Scientist: The target is the Sorting nexin/Vps5-like C-terminal domain-containing protein from Spirurina, possibly just one domain of it: MLDKFLLKFLDIADSYARIGLCLEKMALQELDRDLQKDLVRRSLTFEKLKKHESRVATDEELKLGDTLQYYMKDTDAAKDLLYRRMRCLANYEGANKTLERARGRNKDIPRAEAEQNEACKKFEDISEVAKGELLDLKKRRLIAFKKNLTDLADLQIKHAKFIN

The starting minibinder is: SGLSEDLREFFSPGNVKKILRDQDRFLELLIRAVKAIKLLNSDGPSGEERIEIGKEIASLLAQIYLVIS

Here is the predicted structure of the unmutated complex.
């Protein structure tokens, strides 16, 4: 199934590039005056096809560009969440050391235990949130990219129909 | 530590490194694909260059799919 989508997309992209190349080569190489007049008329039709191709390409660029900004925001949020988790871990490790010292001094033990319990809870909570967010990011990324590929394939099919 | 076994395994150094590496690779490939699409849409490339750019775009999109699937 996944290979099927990729092959279909590659076929459509190749057809787009071939059509563009063929029309350009025909226009550049034509010396026959009667055929050149036909190419002038087809050049006007080709400009309409280029405008539709340009609109398709602009649509594709806008969709991928918006998707890129979305993925970059998700990446930044995930990295920030992992950074905040590391700070919670450092705080928890610090609270463990404070409790160890309090026990060695036999002083301030209840306060050190309460702070260690609070730091542990915060670290556990952010770890659960971070795992959920990372798994959700992977899932959303795959779904969104599959949709982008499907939309690109559908858009190319619609524009190919103007040729026939 | 205060973490469940599932959380400790998920946040193992190897797994976190892989997640970050895959995300960075994904963004690198996507940026290259967007740049290639912009170049294909410009007036600069010749017809032969357009064919090669189209092949590059298809290759980049296939590589993205493999990284994230």

All structures and effects on binding here are computed predictions, not measurements.

How does the binder edit p.Phe26Asp affect the favourability of binding?

Colleague: It is predicted to drop sharply. Phe26, in the binder's second helix, rests against target Tyr71 and Arg141, while aspartate keeps only Tyr71. The binder shifts, and although its Gln23 gains hydrogen bonds to target Tyr71, its Leu30 leaves that residue and its Leu61 and Tyr65 leave target Phe145. A short, charged side chain probably cannot replace the ring's broad packing surface. The start remains the working design.

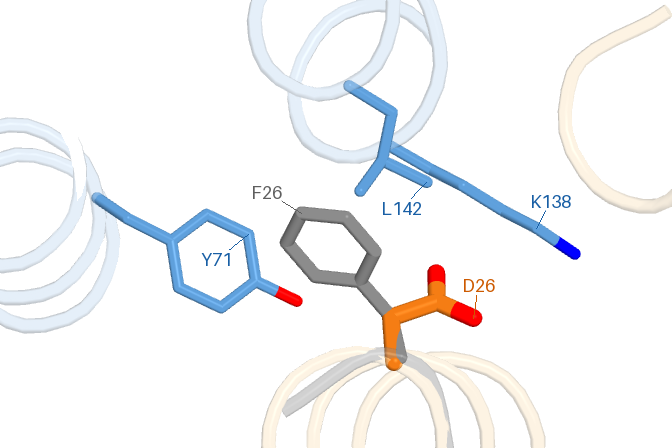
The p.Phe26Asp site near target Tyr71, Lys138 and Leu142, with the old binder overlaid on the new pose, the old side chain gray, the new one orange and target residues blue. These views use one predicted model apiece and draw its polar contacts as dashes; only those that persist from model to model count as bonds in the text.

Scientist: Is p.Ile19Pro/p.Tyr65Pro worth pursuing for binding?

Colleague: No, it is predicted to bind far worse. Binder Ile19 only grazes target Leu134, but Tyr65, in the third helix, lies against target Leu2, Leu6, Leu142, Phe145 and Lys146. The variant cannot be placed reliably, so its contacts are unknown. Proline lacks the backbone hydrogen that helices use for bonding, so either edit could disrupt the fold.

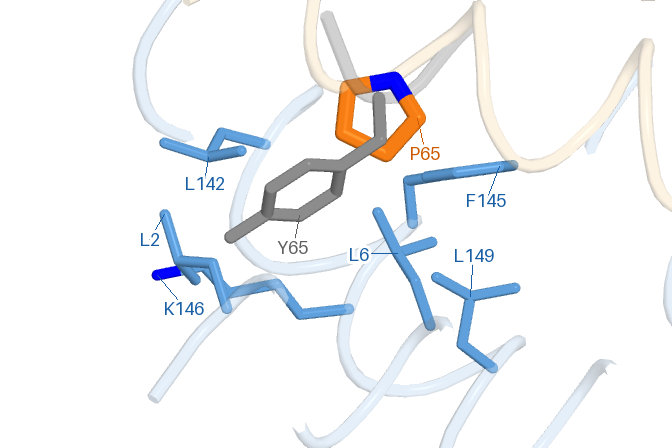
The p.Tyr65Pro site, with the variant overlaid on the earlier pose, near target Leu2, Leu6, Leu142, Phe145 and Lys146.

Scientist: With p.Ile64His, would the binder hold the target more firmly?

Colleague: No, less firmly, by prediction. Either side chain at this third-helix position meets target Phe145, but with histidine the binder moves, separating its Leu30 from target Tyr71 and its Leu61 from target Phe145. A polar ring may suit this hydrophobic patch poorly.

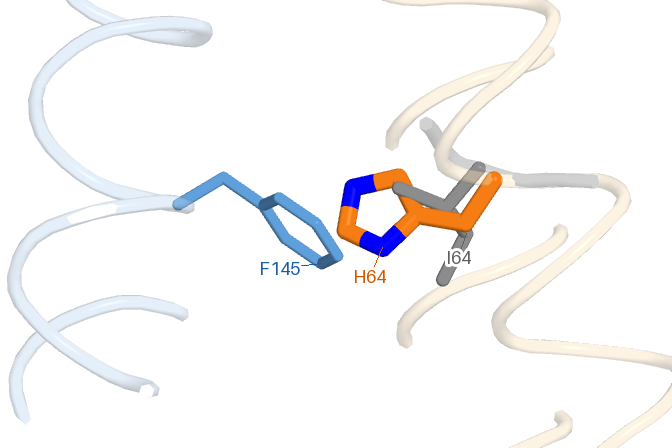
The p.Ile64His site beside target Phe145, with the old binder overlaid on the new pose.

Scientist: What is p.Val34Trp/p.Ser69Phe likely to do to binding?

Colleague: It is expected to diminish it. Binder Val34 and Ser69 only brush target Leu68 and Leu142, respectively. Tryptophan reaches target Glu61 and Leu64, phenylalanine settles against target Leu142, and binder Ser1 gains a backbone hydrogen bond to target Tyr92. These gains don't explain the loss, though the binder shifts, perhaps to accommodate the bulk.

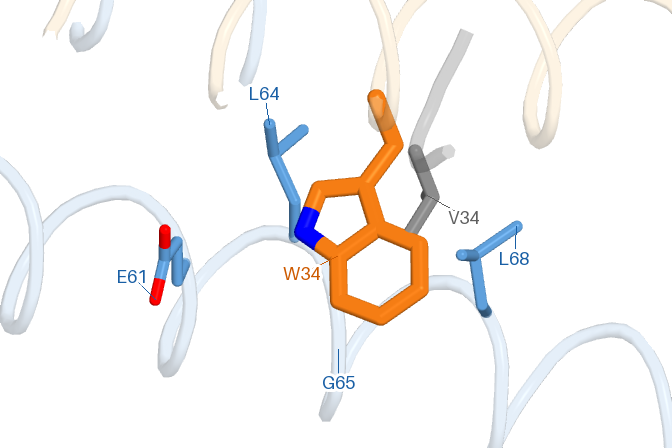
The p.Val34Trp site with target Glu61, Leu64, Gly65 and Leu68.

Scientist: Would p.Leu7Ser/p.Phe26Trp help or hurt the interaction?

Colleague: Hurt, as modelled. Leu7, in the binder's first helix, lies along target Ser127, Glu128 and Lys131, whereas serine hardly reaches the latter two. Binder Trp26 keeps the contacts with target Tyr71 and Arg141 in an altered pose. Lost leucine packing is a plausible cause, but the larger ring could also contribute.

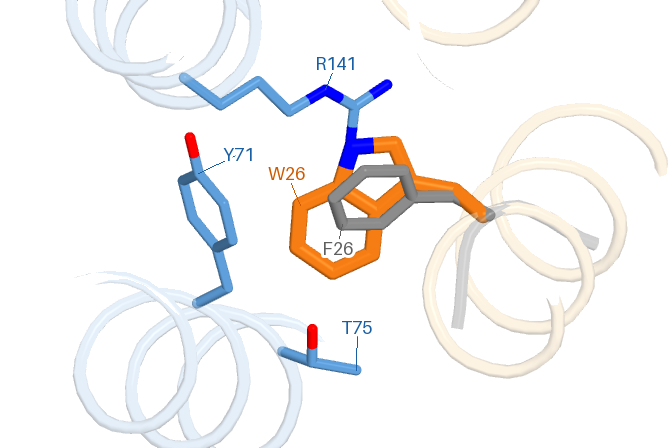
The p.Phe26Trp site near target Tyr71, Thr75 and Arg141, with the old binder overlaid on the new pose.

Scientist: Is the effect of p.Leu30Ser on affinity positive, negative or null?

Colleague: Positive in the prediction, and this becomes the working design. Leu30, in the binder's second helix, presses against target Leu68 and Tyr71, which serine only skims, while binder Gln23 gains contact with target Leu137. The contacts alone don't explain the gain; perhaps a smaller side chain lets the helix sit more comfortably.

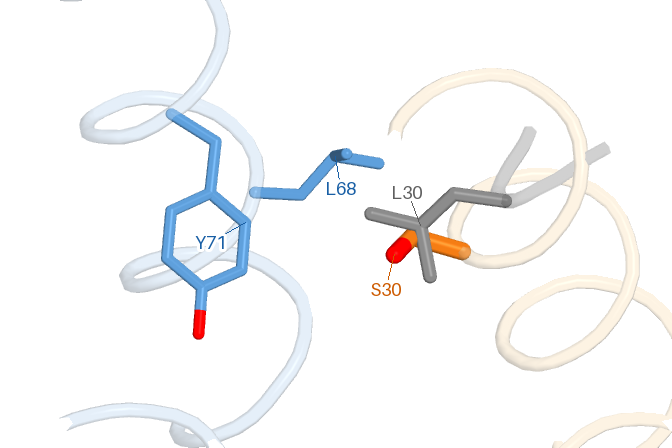
The p.Leu30Ser site with target Leu68 and Tyr71.

Scientist: How does p.Ser1Phe/p.Ile31Lys affect the favourability of binding?

Colleague: It is computed to go up, and both edits join the working design. Binder Phe1 lies against target Tyr92, which serine scarcely reached, and position 31 trades target Leu68 for Met72. The binder repositions, with changes that include its Phe26 meeting target Leu68 and its Gln23 meeting target Lys79 while losing a hydrogen bond to Thr75. Ring-to-ring packing may help, as may lysine's hydrocarbon stem against methionine, but neither edit can take the credit alone.

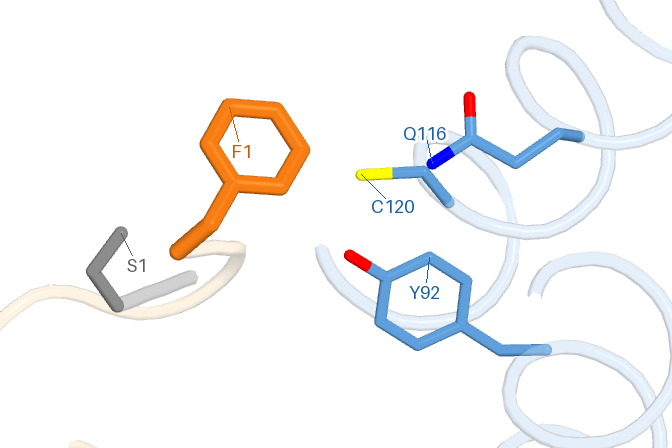
The p.Ser1Phe site near target Tyr92, Gln116 and Cys120, with the old binder overlaid on the new pose.

Scientist: Is p.Phe1Tyr worth pursuing?

Colleague: Not for binding, which is predicted to be about the same, so the binder keeps Phe1. Tyrosine touches target Tyr92 more lightly, suggesting that close packing there isn't essential.

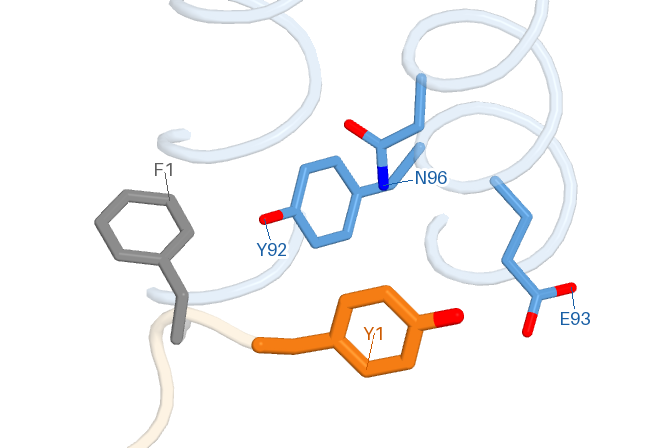
The p.Phe1Tyr site near target Tyr92, Glu93 and Asn96, with the old binder overlaid on the new pose.

Scientist: Would p.Leu40Trp give a firmer hold?

Colleague: No, the modelled hold is about as firm as before. Binder Leu40 has no consistent partner, while tryptophan reaches target Ile12 and Glu61. The accompanying shift brings binder Lys55 against target Arg18, where repulsion might offset the added packing. Leucine stays.

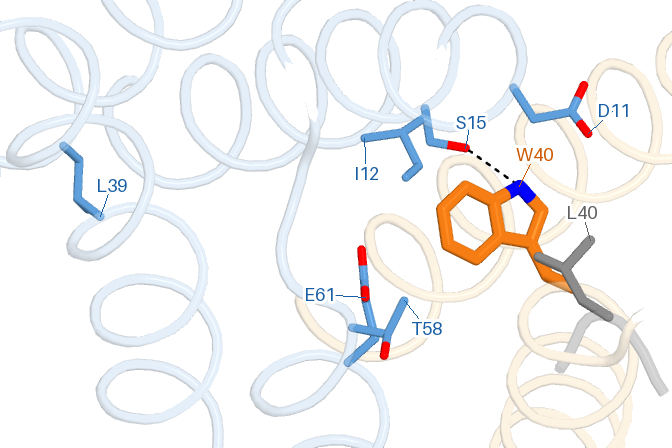
The p.Leu40Trp site with target residues including Ile12, Leu39, Thr58 and Glu61.

Scientist: What is p.Lys31Ser/p.Ile37Leu likely to do to binding?

Colleague: Likely nothing, according to the prediction, and neither edit is kept. Binder Ser31 largely lets go of target Met72, while Leu37 covers target Glu61 and Leu64 as isoleucine did. The pose changes, taking binder Phe26 and Ile64 off target Leu68 and bringing binder Ile19 onto target Leu134. The lysine seems dispensable, at least in this pairing.

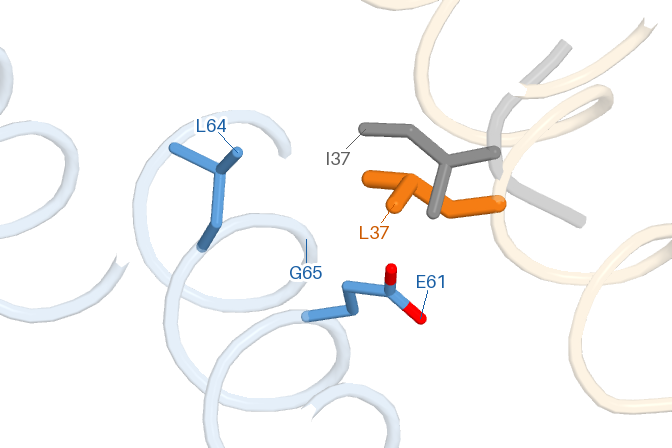
The p.Ile37Leu site with target Glu61, Leu64 and Gly65.

Scientist: Would p.Ile51Glu/p.Ala62Val help or hurt?

Colleague: Neither, really, as computed, so the working design stands. Neither third-helix position had a steady partner. Glutamate now grazes target Lys50, valine meets target Leu10, and binder Ile19 meets target Leu134. The opposite charges form no salt bridge, and the added packing may be too peripheral to matter.

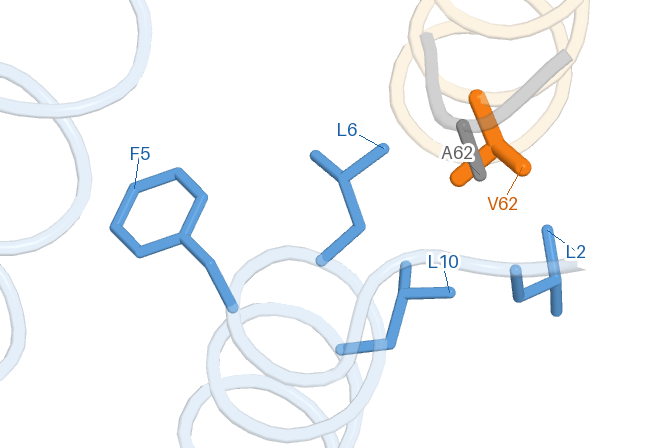
The p.Ala62Val site with target Leu2, Phe5, Leu6 and Leu10.

Scientist: Is the effect of p.Arg50Lys on affinity positive, negative or null?

Colleague: Null, by prediction, so arginine stays. The swap preserves the charge at a third-helix position where neither residue consistently reaches the target. Binder Ile19 again meets target Leu134 without evident benefit.

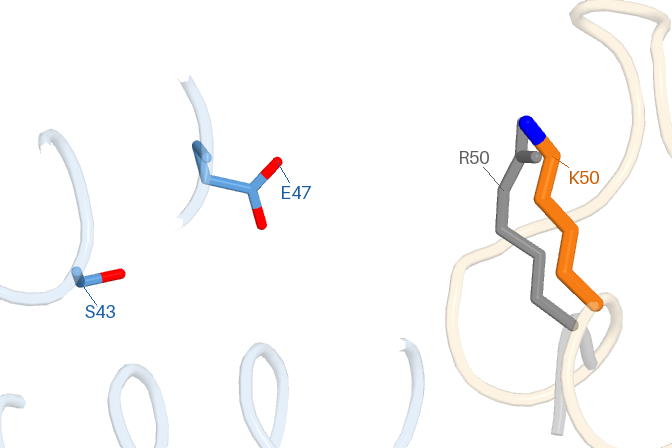
The p.Arg50Lys site with target Ser43 and Glu47.

Scientist: How does p.Ala58Lys affect the favourability of binding?

Colleague: Predicted binding is essentially unaffected, and alanine stays. Binder Ala58 has no lasting contact in the working design, whereas the longer lysine reaches target Leu7, and binder Ile19 meets target Leu134. A flexible chain touching a leucine probably adds little.

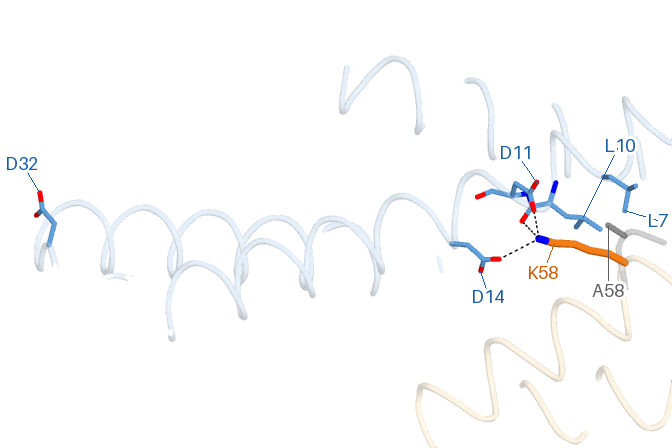
The p.Ala58Lys site with target Leu7, Leu10, Asp11, Asp14 and Asp32.

Scientist: Is p.Gly2Asn/p.Val16Thr worth pursuing?

Colleague: Not for binding, which is modelled as about unchanged, so neither is kept. Binder Gly2 skims target Tyr92, Cys120 and Glu124, while asparagine makes a backbone hydrogen bond to Glu124. Binder Phe1 gains one to target Tyr92, and binder Ile19 meets target Leu134. At binder position 16, valine and threonine alike only brush target Met86, which may explain the tolerance there.

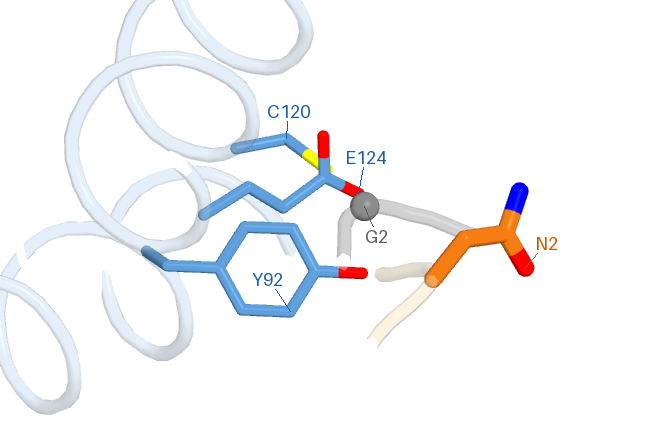
The p.Gly2Asn site in the double variant, with target Tyr92, Cys120 and Glu124.

Scientist: With p.Gly2Asn alone, would the binder hold on more firmly?

Colleague: No, it is expected to hold about as firmly as before, and glycine stays. Both backbone hydrogen bonds reappear and binder Phe1 meets target Glu124, but binder Leu7 loses target Ser127. Hydrogen bonds from a terminal loop may do little more than replace those to water.

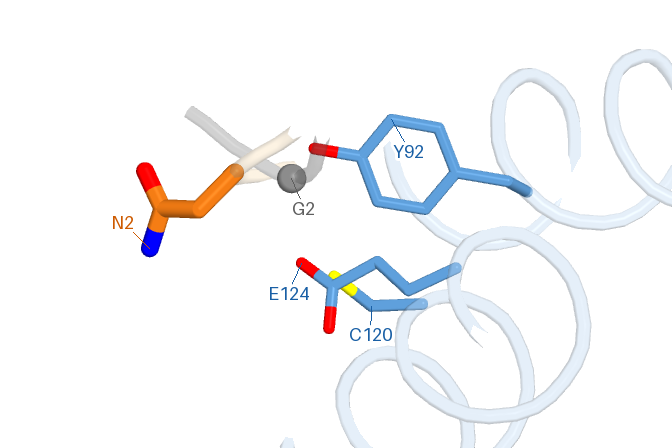
The p.Gly2Asn site in the single variant, with target Tyr92, Cys120 and Glu124.

Scientist: What is p.Gln23Arg likely to do to binding?

Colleague: It is predicted to diminish it, so glutamine stays. Gln23, in the binder's second helix, sits against target Thr75 and Lys79 and hydrogen-bonds to target Arg141. Arginine keeps the packing and gains a salt bridge to target Asp76 and a hydrogen bond to the Thr75 backbone. However, it loses the Arg141 bond and puts positive charge beside target Lys79, whose salbridge partner, binder Asp24, disengages. Disturbing that polar network probably costs more than the new bonds return.

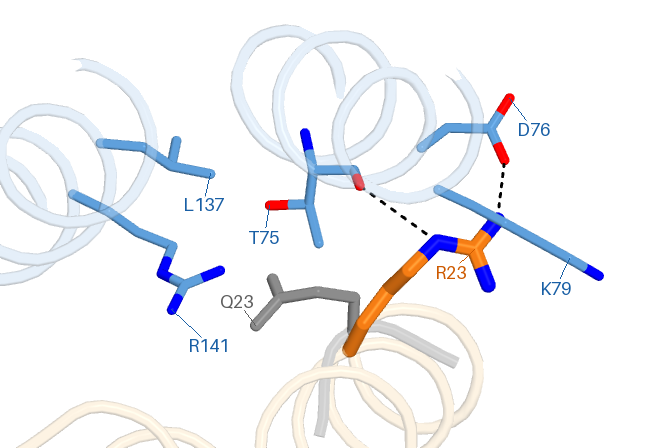
The p.Gln23Arg site with target Thr75, Asp76, Lys79, Leu137 and Arg141.

Scientist: Would p.Gly2Ser help or hurt?

Colleague: Neither, in the prediction, so it isn't kept. Serine rests against target Tyr92, which glycine only grazed, but so small a contact apparently adds little.

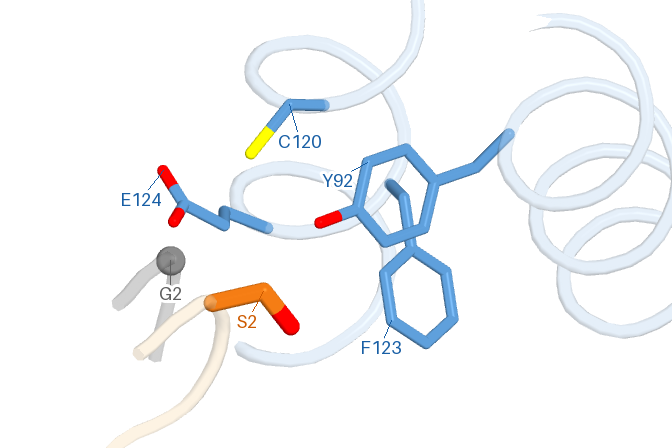
The p.Gly2Ser site with target Tyr92, Cys120, Phe123 and Glu124.

Scientist: Which design comes out best overall?

Colleague: The one carrying p.Ser1Phe/p.Leu30Ser/p.Ile31Lys, which has a confidently modelled interface and is predicted to bind far better than the start: FGLSEDLREFFSPGNVKKILRDQDRFLELSKRAVKAIKLLNSDGPSGEERIEIGKEIASLLAQIYLVIS

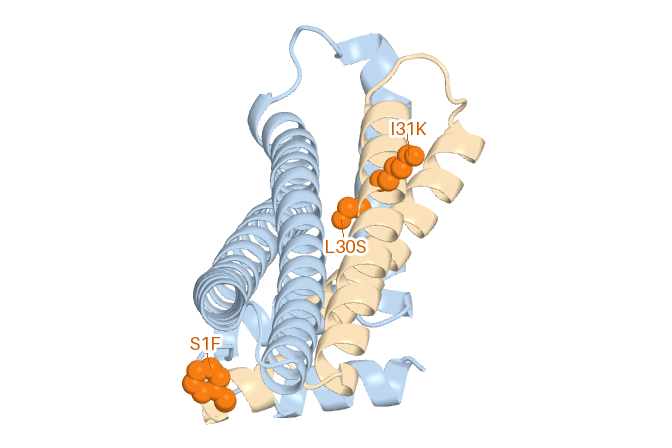
The whole final complex, with the target pale blue, the binder pale orange and side chains that differ from the start as orange spheres.

Scientist: What does this target want from a binder?

Colleague: The predictions favour hydrophobic packing from all three helices. Binder Leu7, Phe10 and Phe11 gather around target Lys131. Binder Phe26 spans target Tyr71 and Arg141, with binder Leu27, Val34 and Ile37 lining the target helix from Glu61 to Asp76. Binder Leu61, Ile64, Tyr65 and Ile68 surround target Phe145. Several of these roles rest on modelled contacts alone.

They also favour a polar pair, with neutral binder Gln23 bonding to target Arg141 and acidic binder Asp24 bridging to target Lys79. Binder position 30 does better with a small serine than with leucine, and in the best design that serine fits against target Leu68 and Met72. Binder Phe1 and Lys31 are favoured as a pair, though each is replaceable in some variant.

They argue against aspartate at binder position 26, histidine at 64 and arginine at 23. Paired edits also counsel caution with prolines in the helices, added bulk at 34 and 69, and serine at 7 alongside tryptophan at 26. Extra contacts at binder positions 2, 40, 58 and 62 bring no clear predicted gain, so preserving the central packing and polar network appears to matter more than enlarging the interface.